The target here is the XisI protein-like protein from Oscillatoriaceae, and the binder is a 94-residue minibinder. Structures and binding effects alike were computed, and nothing below was measured at the bench.

Target: MDKLERYRQCICKFLAEQSVGENNEPDMECQLIFDGEHVRVASPLENHYQLLDIGWQGLKRVYNCFIHLDIKDNKIWIQRNLTEVNIAQELVNRGIPPEDIVLGLHPPYKRPYTGYGVPSATVLSHSSQRSV

Starting design, the first reference: GLLEEYQSLKRQVRYDPKMLRRIASELLRNIQLEAIPLKDPDLDPTHRAQNLKDYEDNIAARDATLQEQKEAPGRNARELAAQEARMRRAGVPP

Modelled complex:
């Protein structure tokens, strides 16, 4: 099994565990949404994984993505984490090297200080194209 | 940026104390992470200034989010009670 396939399986298992038993309100559900590895087009696809709370709390509409992970540039990107779980450490505990985890929710200049990875391509291409 | 994202999300969930608590927890993690680069003498001055601004802005945003999280239940209870009173005056069962 290649590296990225192992990462996809790890992500799916982790997210399934985060969706169980967290929502006990009758008008709420937690949905895991991803573009599967079995659907490919001619252009490159970024794998996207999201957990969402969807429903109603009384009169209030709930539609909130609280975890968003990507597989991108051969690494796992943490794009959103609105939980108390340290997702990066959980992925490390599950066998993912820290250098293959990118804290996407922080600007590139902060990432070297985190102990996690940086994207190889961002140093050359994306840094020069980033706008403020 | 990151702060704009949290402000937008906070507006979407302003009456939801659970989600306001989650937003405050993420802001705290960002504050803790932002403190680390401020100690690095090799961080260039522009990034140091921006990091300090983000750090201070995230503290203010977390404090405001926690305050809203505390206030939302009382506001929600008052709004519900007012709606029930209006329905009783109109003869509509709750």
């Amino acid at each position: 099994m290649d590296k990225l396939e192992r990462y996809r399986q790890c992500i799916c298992k982790f997210l399934a565990e985060q969706s169980v038993g967290e929502n006990n309100e009758p008008d709420m559900e937690c949905q895991l949404i991803f573009d599967g590895e079995h659907v490919r087009v001619a252009s490159p696809l970024e794998n996207h994984y999201q957990l969402l709370d969807i429903g109603w709390q009384g009169l209030k509409r709930v539609y909130n993505c609280f975890i968003h992970l990507d597989i991108k540039d051969n690494k796992i990107w943490i794009q959103r984490n609105l939980t108390e779980v340290n997702i990066a450490q959980e992925l490390v505990n599950r066998g993912i090297p820290p250098e293959d985890i990118v804290l996407g929710l922080h600007p590139p200049y902060k990432r070297p200080y985190t102990g996690y990875g940086v994207p190889s391509a961002t140093v050359l291409s994306h840094s020069s194209q980033r706008s403020v | 940026g990151l702060l704009e994202e949290y402000q937008s999300l906070k507006r979407q969930v302003r009456y939801d104390p659970k989600m306001l608590r989650r937003i405050a927890s993420e802001l705290l993690r960002n504050i803790q992470l932002e403190a680390i680069p401020l100690k690095d003498p090799d961080l260039d001055p522009t990034h140091r200034a921006q990091n300090l601004k983000d750090y201070e802005d995230n503290i203010a945003a977390r404090d405001a989010t926690l305050q809203e999280q505390k206030e939302a239940p009382g506001r929600n209870a008052r709004e519900l009670a007012a709606q029930e009173a209006r329905m009783r005056r109109a003869g509509v069962p709750p």

In the model, the starting design laid a long first helix across the target, turned through a short loop around residues 40 to 43, and came back with a second helix. Early in helix 1, Leu2 sat against the target's Leu105, Glu5 paired with its Arg80, and Tyr6 and Leu9 covered its Leu82. Tyr15 rested on Lys60. Mid-helix, Arg22 formed a salt bridge with the target's Asp53 and also lay on Leu82, while the side chain of Arg29 hydrogen-bonded to the backbone of Thr83. Further along, Asn30 and Leu33 met His106, and Glu34 paired with Lys110. Ile36, Pro37, Asp40 and Leu43 gathered around the target's Tyr113. On helix 2, His47 and Asn51 contacted Tyr109, and Asp54 formed a second salt bridge with Lys110.

### Mutant 1: I36V and P37Q

These neighboring substitutions sat at the end of helix 1. Predicted binding was strongly reduced, and the reference stayed as it was. Ile36 and Pro37 had both rested against the target's Tyr113. Val36 is a smaller version of the same greasy side chain, whereas Gln37 is polar. The mutant could no longer be placed on the target with confidence, so there were no new contacts to compare. Losing nonpolar surface beside an aromatic ring may have contributed, but the pair was tested together and the blame can't be divided.

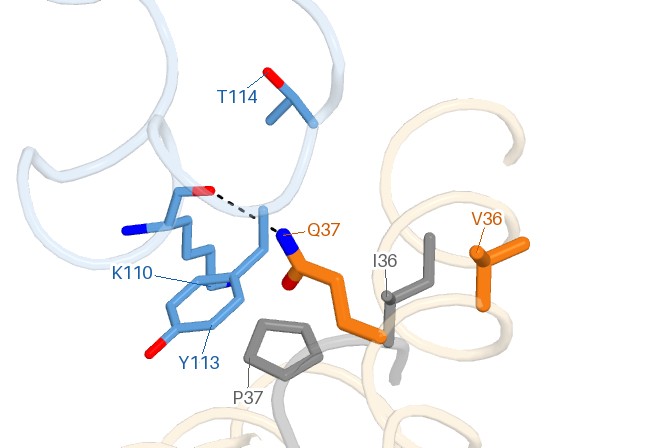
Close-up of P37Q and I36V, with the old side chains in gray, the new ones in orange, and the target's Lys110, Tyr113 and Thr114 in blue. Each close-up shows one of several predicted models, with close polar atoms joined by dashes; the text goes by what most predictions agree on, which may be fewer bonds.

### Mutant 2: D42N

This single substitution was in the loop between the helices, and it removed a negative charge while keeping nearly the same size. Predicted binding was improved, so D42N was carried into the new reference. Neither Asp42 nor Asn42 held a steady contact with the target. The differences appeared elsewhere: Ser25 now touched the target's Glu84, and Leu33 reached Tyr113. How a loop residue that touches nothing would bring that about isn't explained by the contacts.

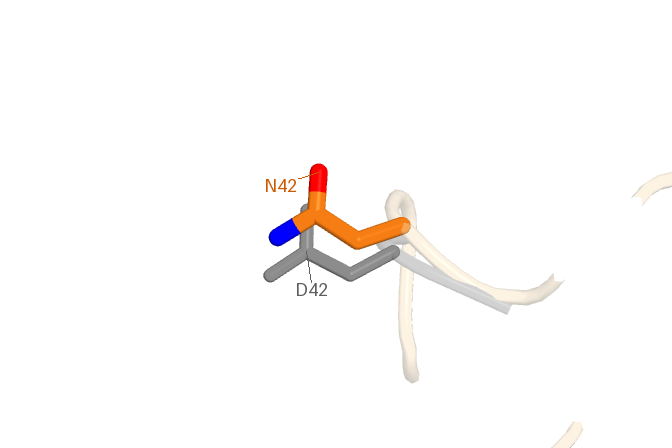
Close-up of D42N, where no target residue is close enough to be drawn.

### Mutant 3: N30H and H47M

One substitution fell on helix 1 and the other on helix 2. With both in place, predicted binding was reduced, and the reference was kept. Asn30 had been lying against the target's His106; His30 did the same and added a hydrogen bond to it. Met47 stayed on Tyr109, just as His47 had. Leu43, however, lost its contact with Tyr113. Both altered positions kept their partners, so the local contacts don't account for the drop, and a gained hydrogen bond clearly did not guarantee a better prediction.

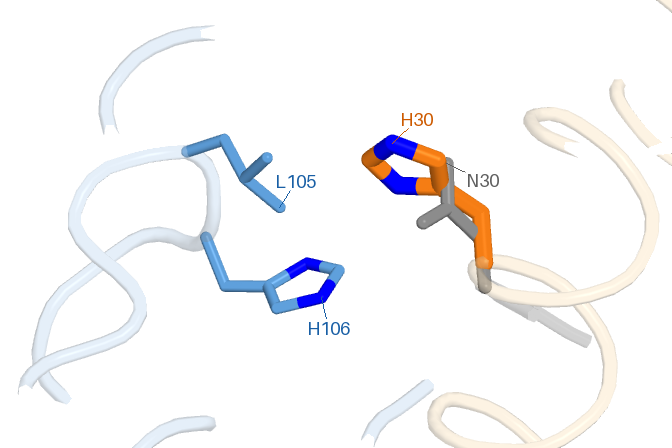
Close-up of N30H, with the target's Leu105 and His106 drawn.

### Mutant 4: N30F and P37I

Here two helix 1 positions became larger and more hydrophobic. Predicted binding was improved, and both substitutions joined the reference. Asn30 had touched only the target's His106, while Phe30 covered Leu105 as well. Pro37 had rested on Tyr113, and Ile37 reached both Tyr113 and Lys110. Met19 also gained contact with Leu82, and Asn51 with Lys110. In exchange, Leu9 came off Leu82, Tyr15 off Lys60, and Ile36 off Tyr113. The likely benefit was extra nonpolar surface over this patch, though the two substitutions were never separated.

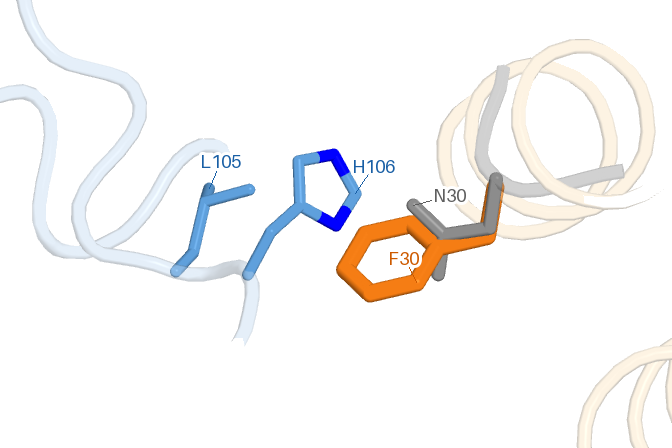
Close-up of N30F, with the target's Leu105 and His106 drawn.

### Mutant 5: D16N and S25G

Both substitutions were on helix 1, one neutralizing an acid and the other deleting a small side chain. The mutant's predicted binding was reduced, leaving the reference in place. Residue 16 grazed the target's Gln57 before and after. Ser25 had rested on Glu84, and Gly25 had no steady contact at all. New touches from Tyr15 to Gln57 and from Glu26 to Leu82 did not make up the difference. Glycine also tends to loosen a helix, which may have added to the lost contact.

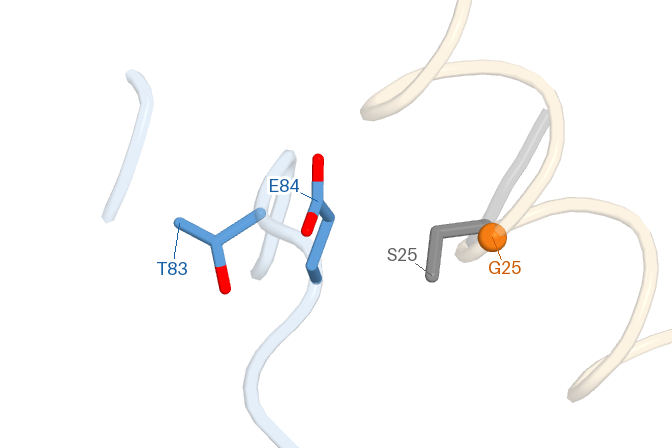
Close-up of S25G, with the target's Thr83 and Glu84 drawn.

### Mutant 6: D16N and E34D

D16N was tried again, this time alongside a shortened acid further down helix 1. Predicted binding was reduced and the reference did not change. Asn16 still only brushed Gln57, and Asp34 kept the salt bridge to the target's Lys110 that Glu34 had made. Leu9 and Tyr15 returned to Leu82 and Lys60, but Asn51 lost its contact with Lys110. Aspartate is one carbon shorter than glutamate, so it may have had to pull the surfaces into a less favorable fit to keep its partner.

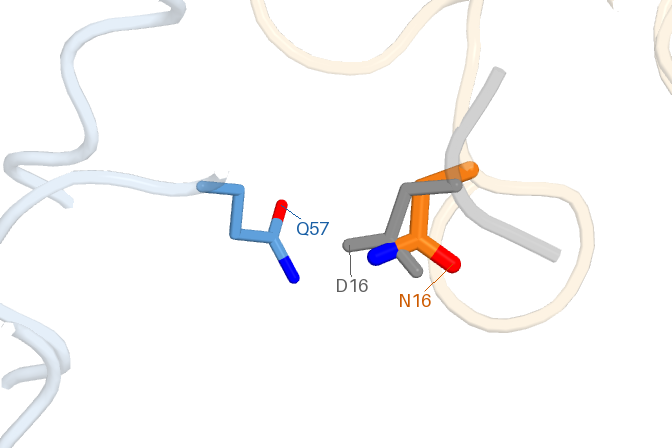
Close-up of D16N, with the target's Gln57 drawn.

### Mutant 7: P41Y and L43N

Both substitutions were in the connecting loop. Predicted binding was strongly reduced; the reference was retained. Pro41 had made no steady contact with the target, while Leu43 had been resting on Tyr109. With Tyr41 and Asn43 the binder could not be placed confidently, so no new contacts could be read. Swapping a greasy leucine for polar asparagine beside an aromatic ring is a plausible cause, but the bulky Tyr41 could equally have been at fault.

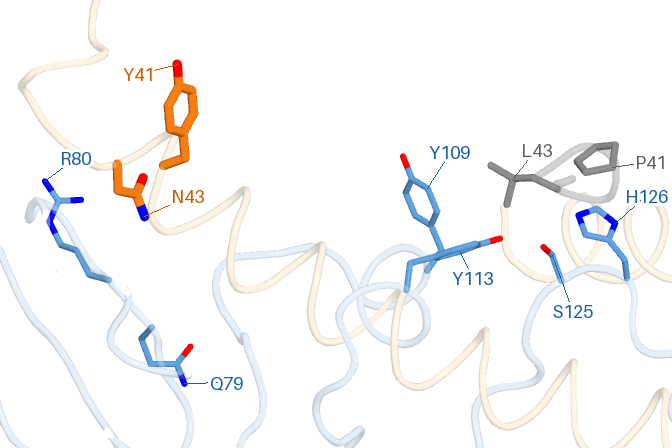
Close-up of L43N and P41Y, laid onto the earlier design's pose, with the target's Gln79, Arg80, Tyr109, Tyr113, Ser125 and His126 drawn.

### Mutant 8: I59T

This substitution traded a hydrophobic residue on helix 2 for a smaller, more polar one. Predicted binding was essentially unchanged, and the reference stood. Neither Ile59 nor Thr59 had a steady contact with the target. Arg29 picked up a touch on the target's Asn86, without visible benefit. A position facing away from the partner would be expected to tolerate this sort of change.

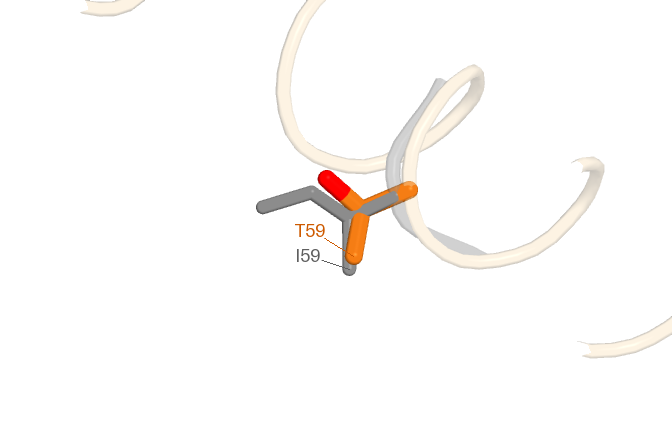
Close-up of I59T, where no target residue is close enough to be drawn.

### Mutant 9: D16N

This time D16N was tested on its own. Predicted binding was essentially unchanged, so the reference carried on with Asp16. Aspartate and asparagine each made only slight contact with Gln57, which suggests that the negative charge mattered little there. The result also helps in reading mutants 5 and 6: since D16N alone did no clear harm, S25G and E34D become the likelier sources of those two losses.

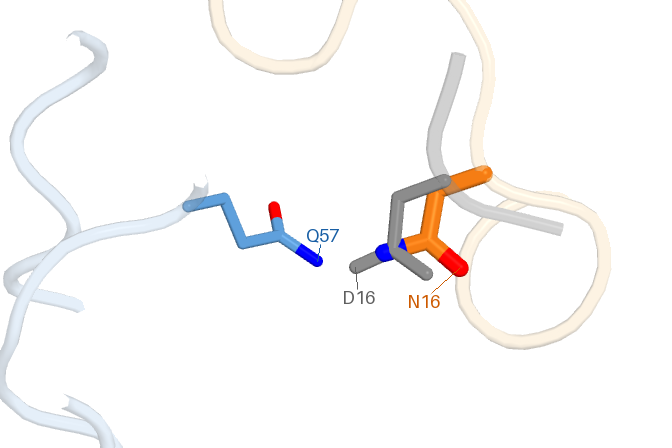
Close-up of D16N as a single substitution, with the target's Gln57 drawn.

### Mutant 10: R62Y

A charged residue on helix 2 was replaced by an aromatic one. Predicted binding was essentially unchanged and the reference remained. Neither Arg62 nor Tyr62 held a steady contact with the target, so there was no interaction to lose and none was created.

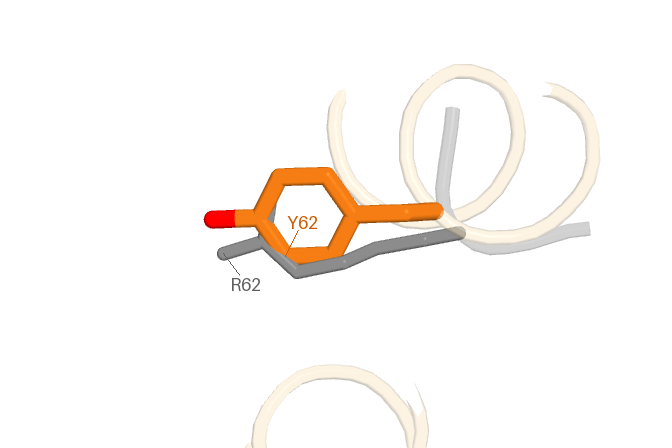
Close-up of R62Y, where no target residue is close enough to be drawn.

### Mutant 11: L33Q

One helix 1 leucine became a polar residue of similar length. Predicted binding was strongly reduced, and the reference was kept. Leu33 had sat among three target residues, His106, Tyr113 and Thr114; Gln33 kept only His106. The whole binder shifted in the model. Arg21 left Glu84, Arg22 left Thr83, and Asp40 lost its hydrogen bond to Tyr113, while Leu43, His47 and Asn51 found replacement contacts on Tyr113 and Tyr109. Because this was a single substitution, the loss can be assigned to it, probably because a polar side chain was a poor fit for a mostly nonpolar contact.

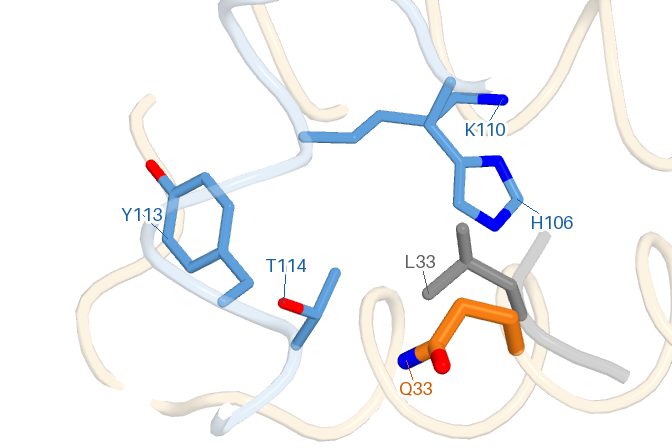
Close-up of L33Q, with the target's His106, Lys110, Tyr113 and Thr114 drawn.

### Mutant 12: I23L

This was a swap between two greasy side chains of equal size on helix 1. Predicted binding was essentially unchanged, and Ile23 stayed in the reference. Both versions only grazed the target's Leu82. Arg21 lost its contact with Glu84, without a clear cost. With so little contact at position 23, the shape of the side chain probably had little to act on.

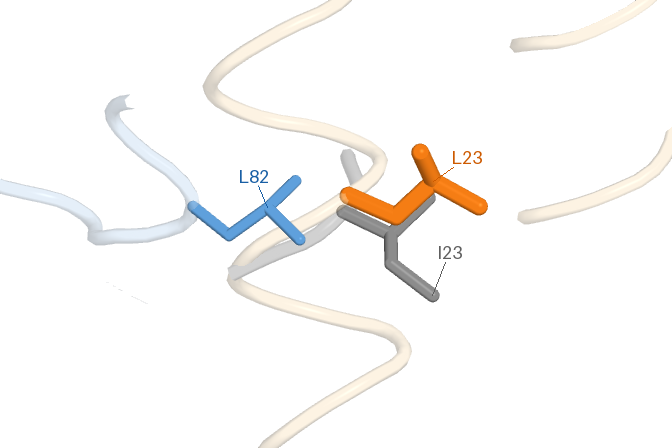
Close-up of I23L, with the target's Leu82 drawn.

### Mutant 13: R29K and D40L

The first substitution kept a positive charge on helix 1, and the second replaced a loop acid with a hydrophobic residue. Predicted binding was strongly reduced, and the reference stayed. Arg29's side chain had hydrogen-bonded to the backbone of the target's Asn81 and Thr83, and Asp40 had both hydrogen-bonded to Tyr113 and rested on it. The mutant had no reliable pose. Lysine can offer fewer hydrogen bonds than arginine, and leucine's side chain can offer none, so either change could have hurt.

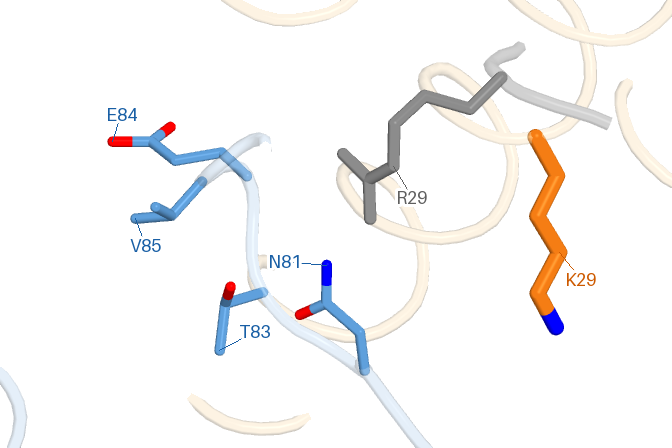
Close-up of R29K, with the target's Asn81, Thr83, Glu84 and Val85 drawn.

### Mutant 14: K18R and N42T

A basic residue on helix 1 was exchanged for another, and the loop residue at 42 became threonine. Predicted binding was essentially unchanged, so neither substitution was carried forward. Lys18 had hydrogen-bonded to the backbone of the target's Glu22; Arg18 rested against that residue instead, and the binder's Arg22 gained a salt bridge with it. Residue 42 touched nothing steadily in either form. Positive charge near Glu22 was preserved, which fits the neutral result.

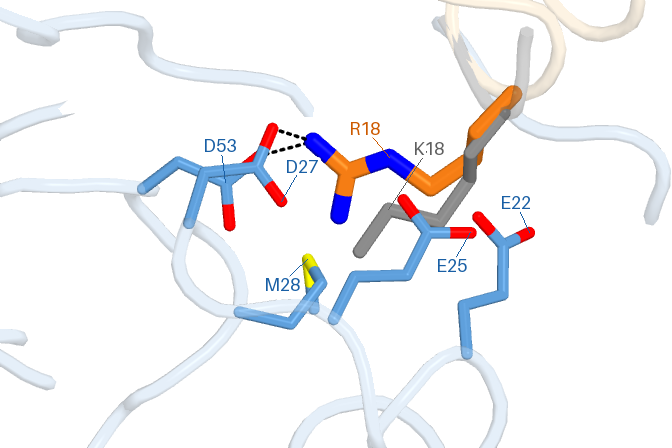
Close-up of K18R, with the target's Glu22, Glu25, Asp27, Met28 and Asp53 drawn.

### Mutant 15: R22Q and P41F

One substitution removed a positive charge from helix 1, and the other put an aromatic ring in the loop. Predicted binding was strongly reduced, and the reference held. Arg22 had formed a salt bridge with the target's Asp53 and covered Phe66, Leu82 and Thr83. Pro41 had no steady contact. No confident placement survived. Neutral glutamine cannot form a salt bridge with Asp53, a likely part of the loss, but P41F may have contributed too.

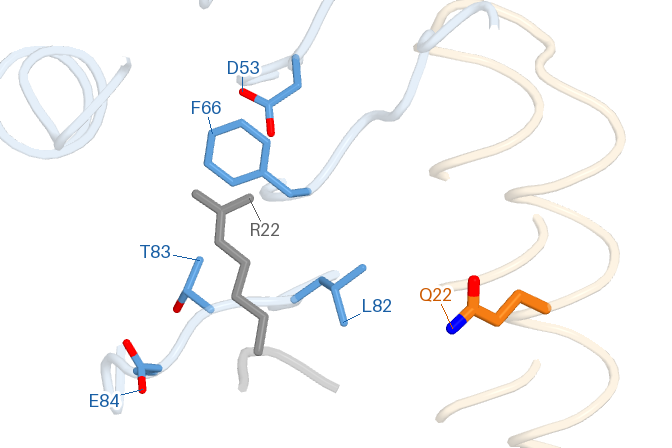
Close-up of R22Q, laid onto the earlier design's pose, with the target's Asp53, Phe66, Leu82, Thr83 and Glu84 drawn.

### Mutant 16: I37W and L43Q

Helix 1 received a much larger aromatic residue, and the loop leucine became polar. Predicted binding was strongly reduced; the reference was unaltered. Ile37 had touched both Lys110 and Tyr113, but Trp37 kept only Tyr113. Leu43 had rested on Tyr109, while Gln43 merely grazed Tyr113. Asn51 lost its backbone hydrogen bond to Tyr109 and its contact with Lys110. Leu9 and Tyr15 regained Leu82 and Lys60, to no evident advantage. Tryptophan's bulk may have disturbed the fit, with the polar Gln43 as a second suspect.

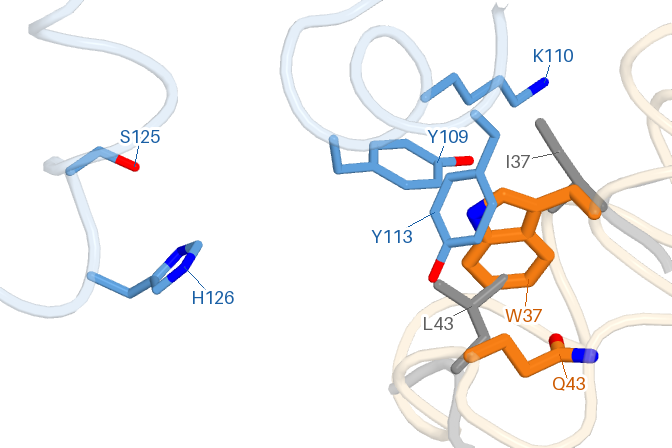
Close-up of I37W and L43Q, with the target's Tyr109, Lys110, Tyr113, Ser125 and His126 drawn.

### Mutant 17: D16N and P17A

D16N came back beside a proline-to-alanine substitution, both on helix 1. Predicted binding was improved, and the pair entered the reference. Asn16 still barely met Gln57, and residue 17 had no steady contact in either form. Nearby, though, Arg11 now lay on the target's Glu25, Gln12 on Gln57, and Tyr15 hydrogen-bonded to Asp53. Since D16N alone had changed nothing clearly, P17A probably mattered, by itself or in combination. Alanine suits a helix better than proline, which could have let this stretch settle more favorably.

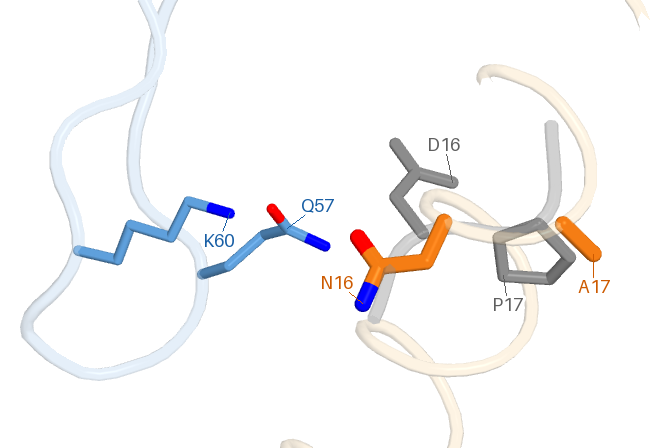
Close-up of D16N and P17A, with the target's Gln57 and Lys60 drawn.

### The final design

The last reference was the best design overall. It carried D16N, P17A, N30F, P37I and D42N, and its predicted binding was greatly improved over the start.

Final design: GLLEEYQSLKRQVRYNAKMLRRIASELLRFIQLEAIILKDPNLDPTHRAQNLKDYEDNIAARDATLQEQKEAPGRNARELAAQEARMRRAGVPP

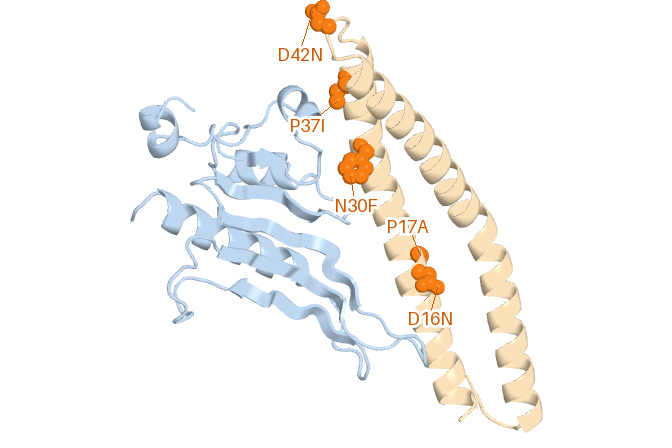
The whole final complex, with the target in pale blue, the binder in pale orange, and the side chains that differ from the start as orange spheres.

### What this target wants from a binder

The predictions favored a hydrophobic center around the target's Leu105, His106, Tyr109 and Tyr113. Leu33 is the clearest case, because L33Q alone was strongly unfavorable. Phe30 and Ile37 arrived together in an improved design, so their shares are unknown. At position 37, glutamine and tryptophan both appeared in poor mutants, each with a partner, which hints at a medium-sized greasy residue. Leucine looked preferable at 43, where asparagine and glutamine also failed in company.

Around that center, the target offers acids that suit basic side chains. In the final model, Arg11, Arg14, Lys18, Arg21 and Arg22 paired with Asp27, Glu25, Glu22, Glu84 and Asp53 respectively. Either lysine or arginine seemed acceptable at 18. Arg22 and Arg29 look worth keeping, although their replacements were tested only in pairs. On the opposite side, the target's Lys110 favored acids: Glu34 and Asp54 both paired with it, and the shorter aspartate at 34 came with a poorer prediction. Asp40, hydrogen-bonded to Tyr113, is also a sensible residue to keep, with the same doubt about pairing.

Residues that touch little still deserve thought. Positions 16, 23, 59 and 62 tolerated the single changes tried, yet D42N helped without touching the target, and P17A probably did too. The predictions advise against polar residues in the greasy center and, more tentatively, against glycine at 25 and bulky aromatics at 41.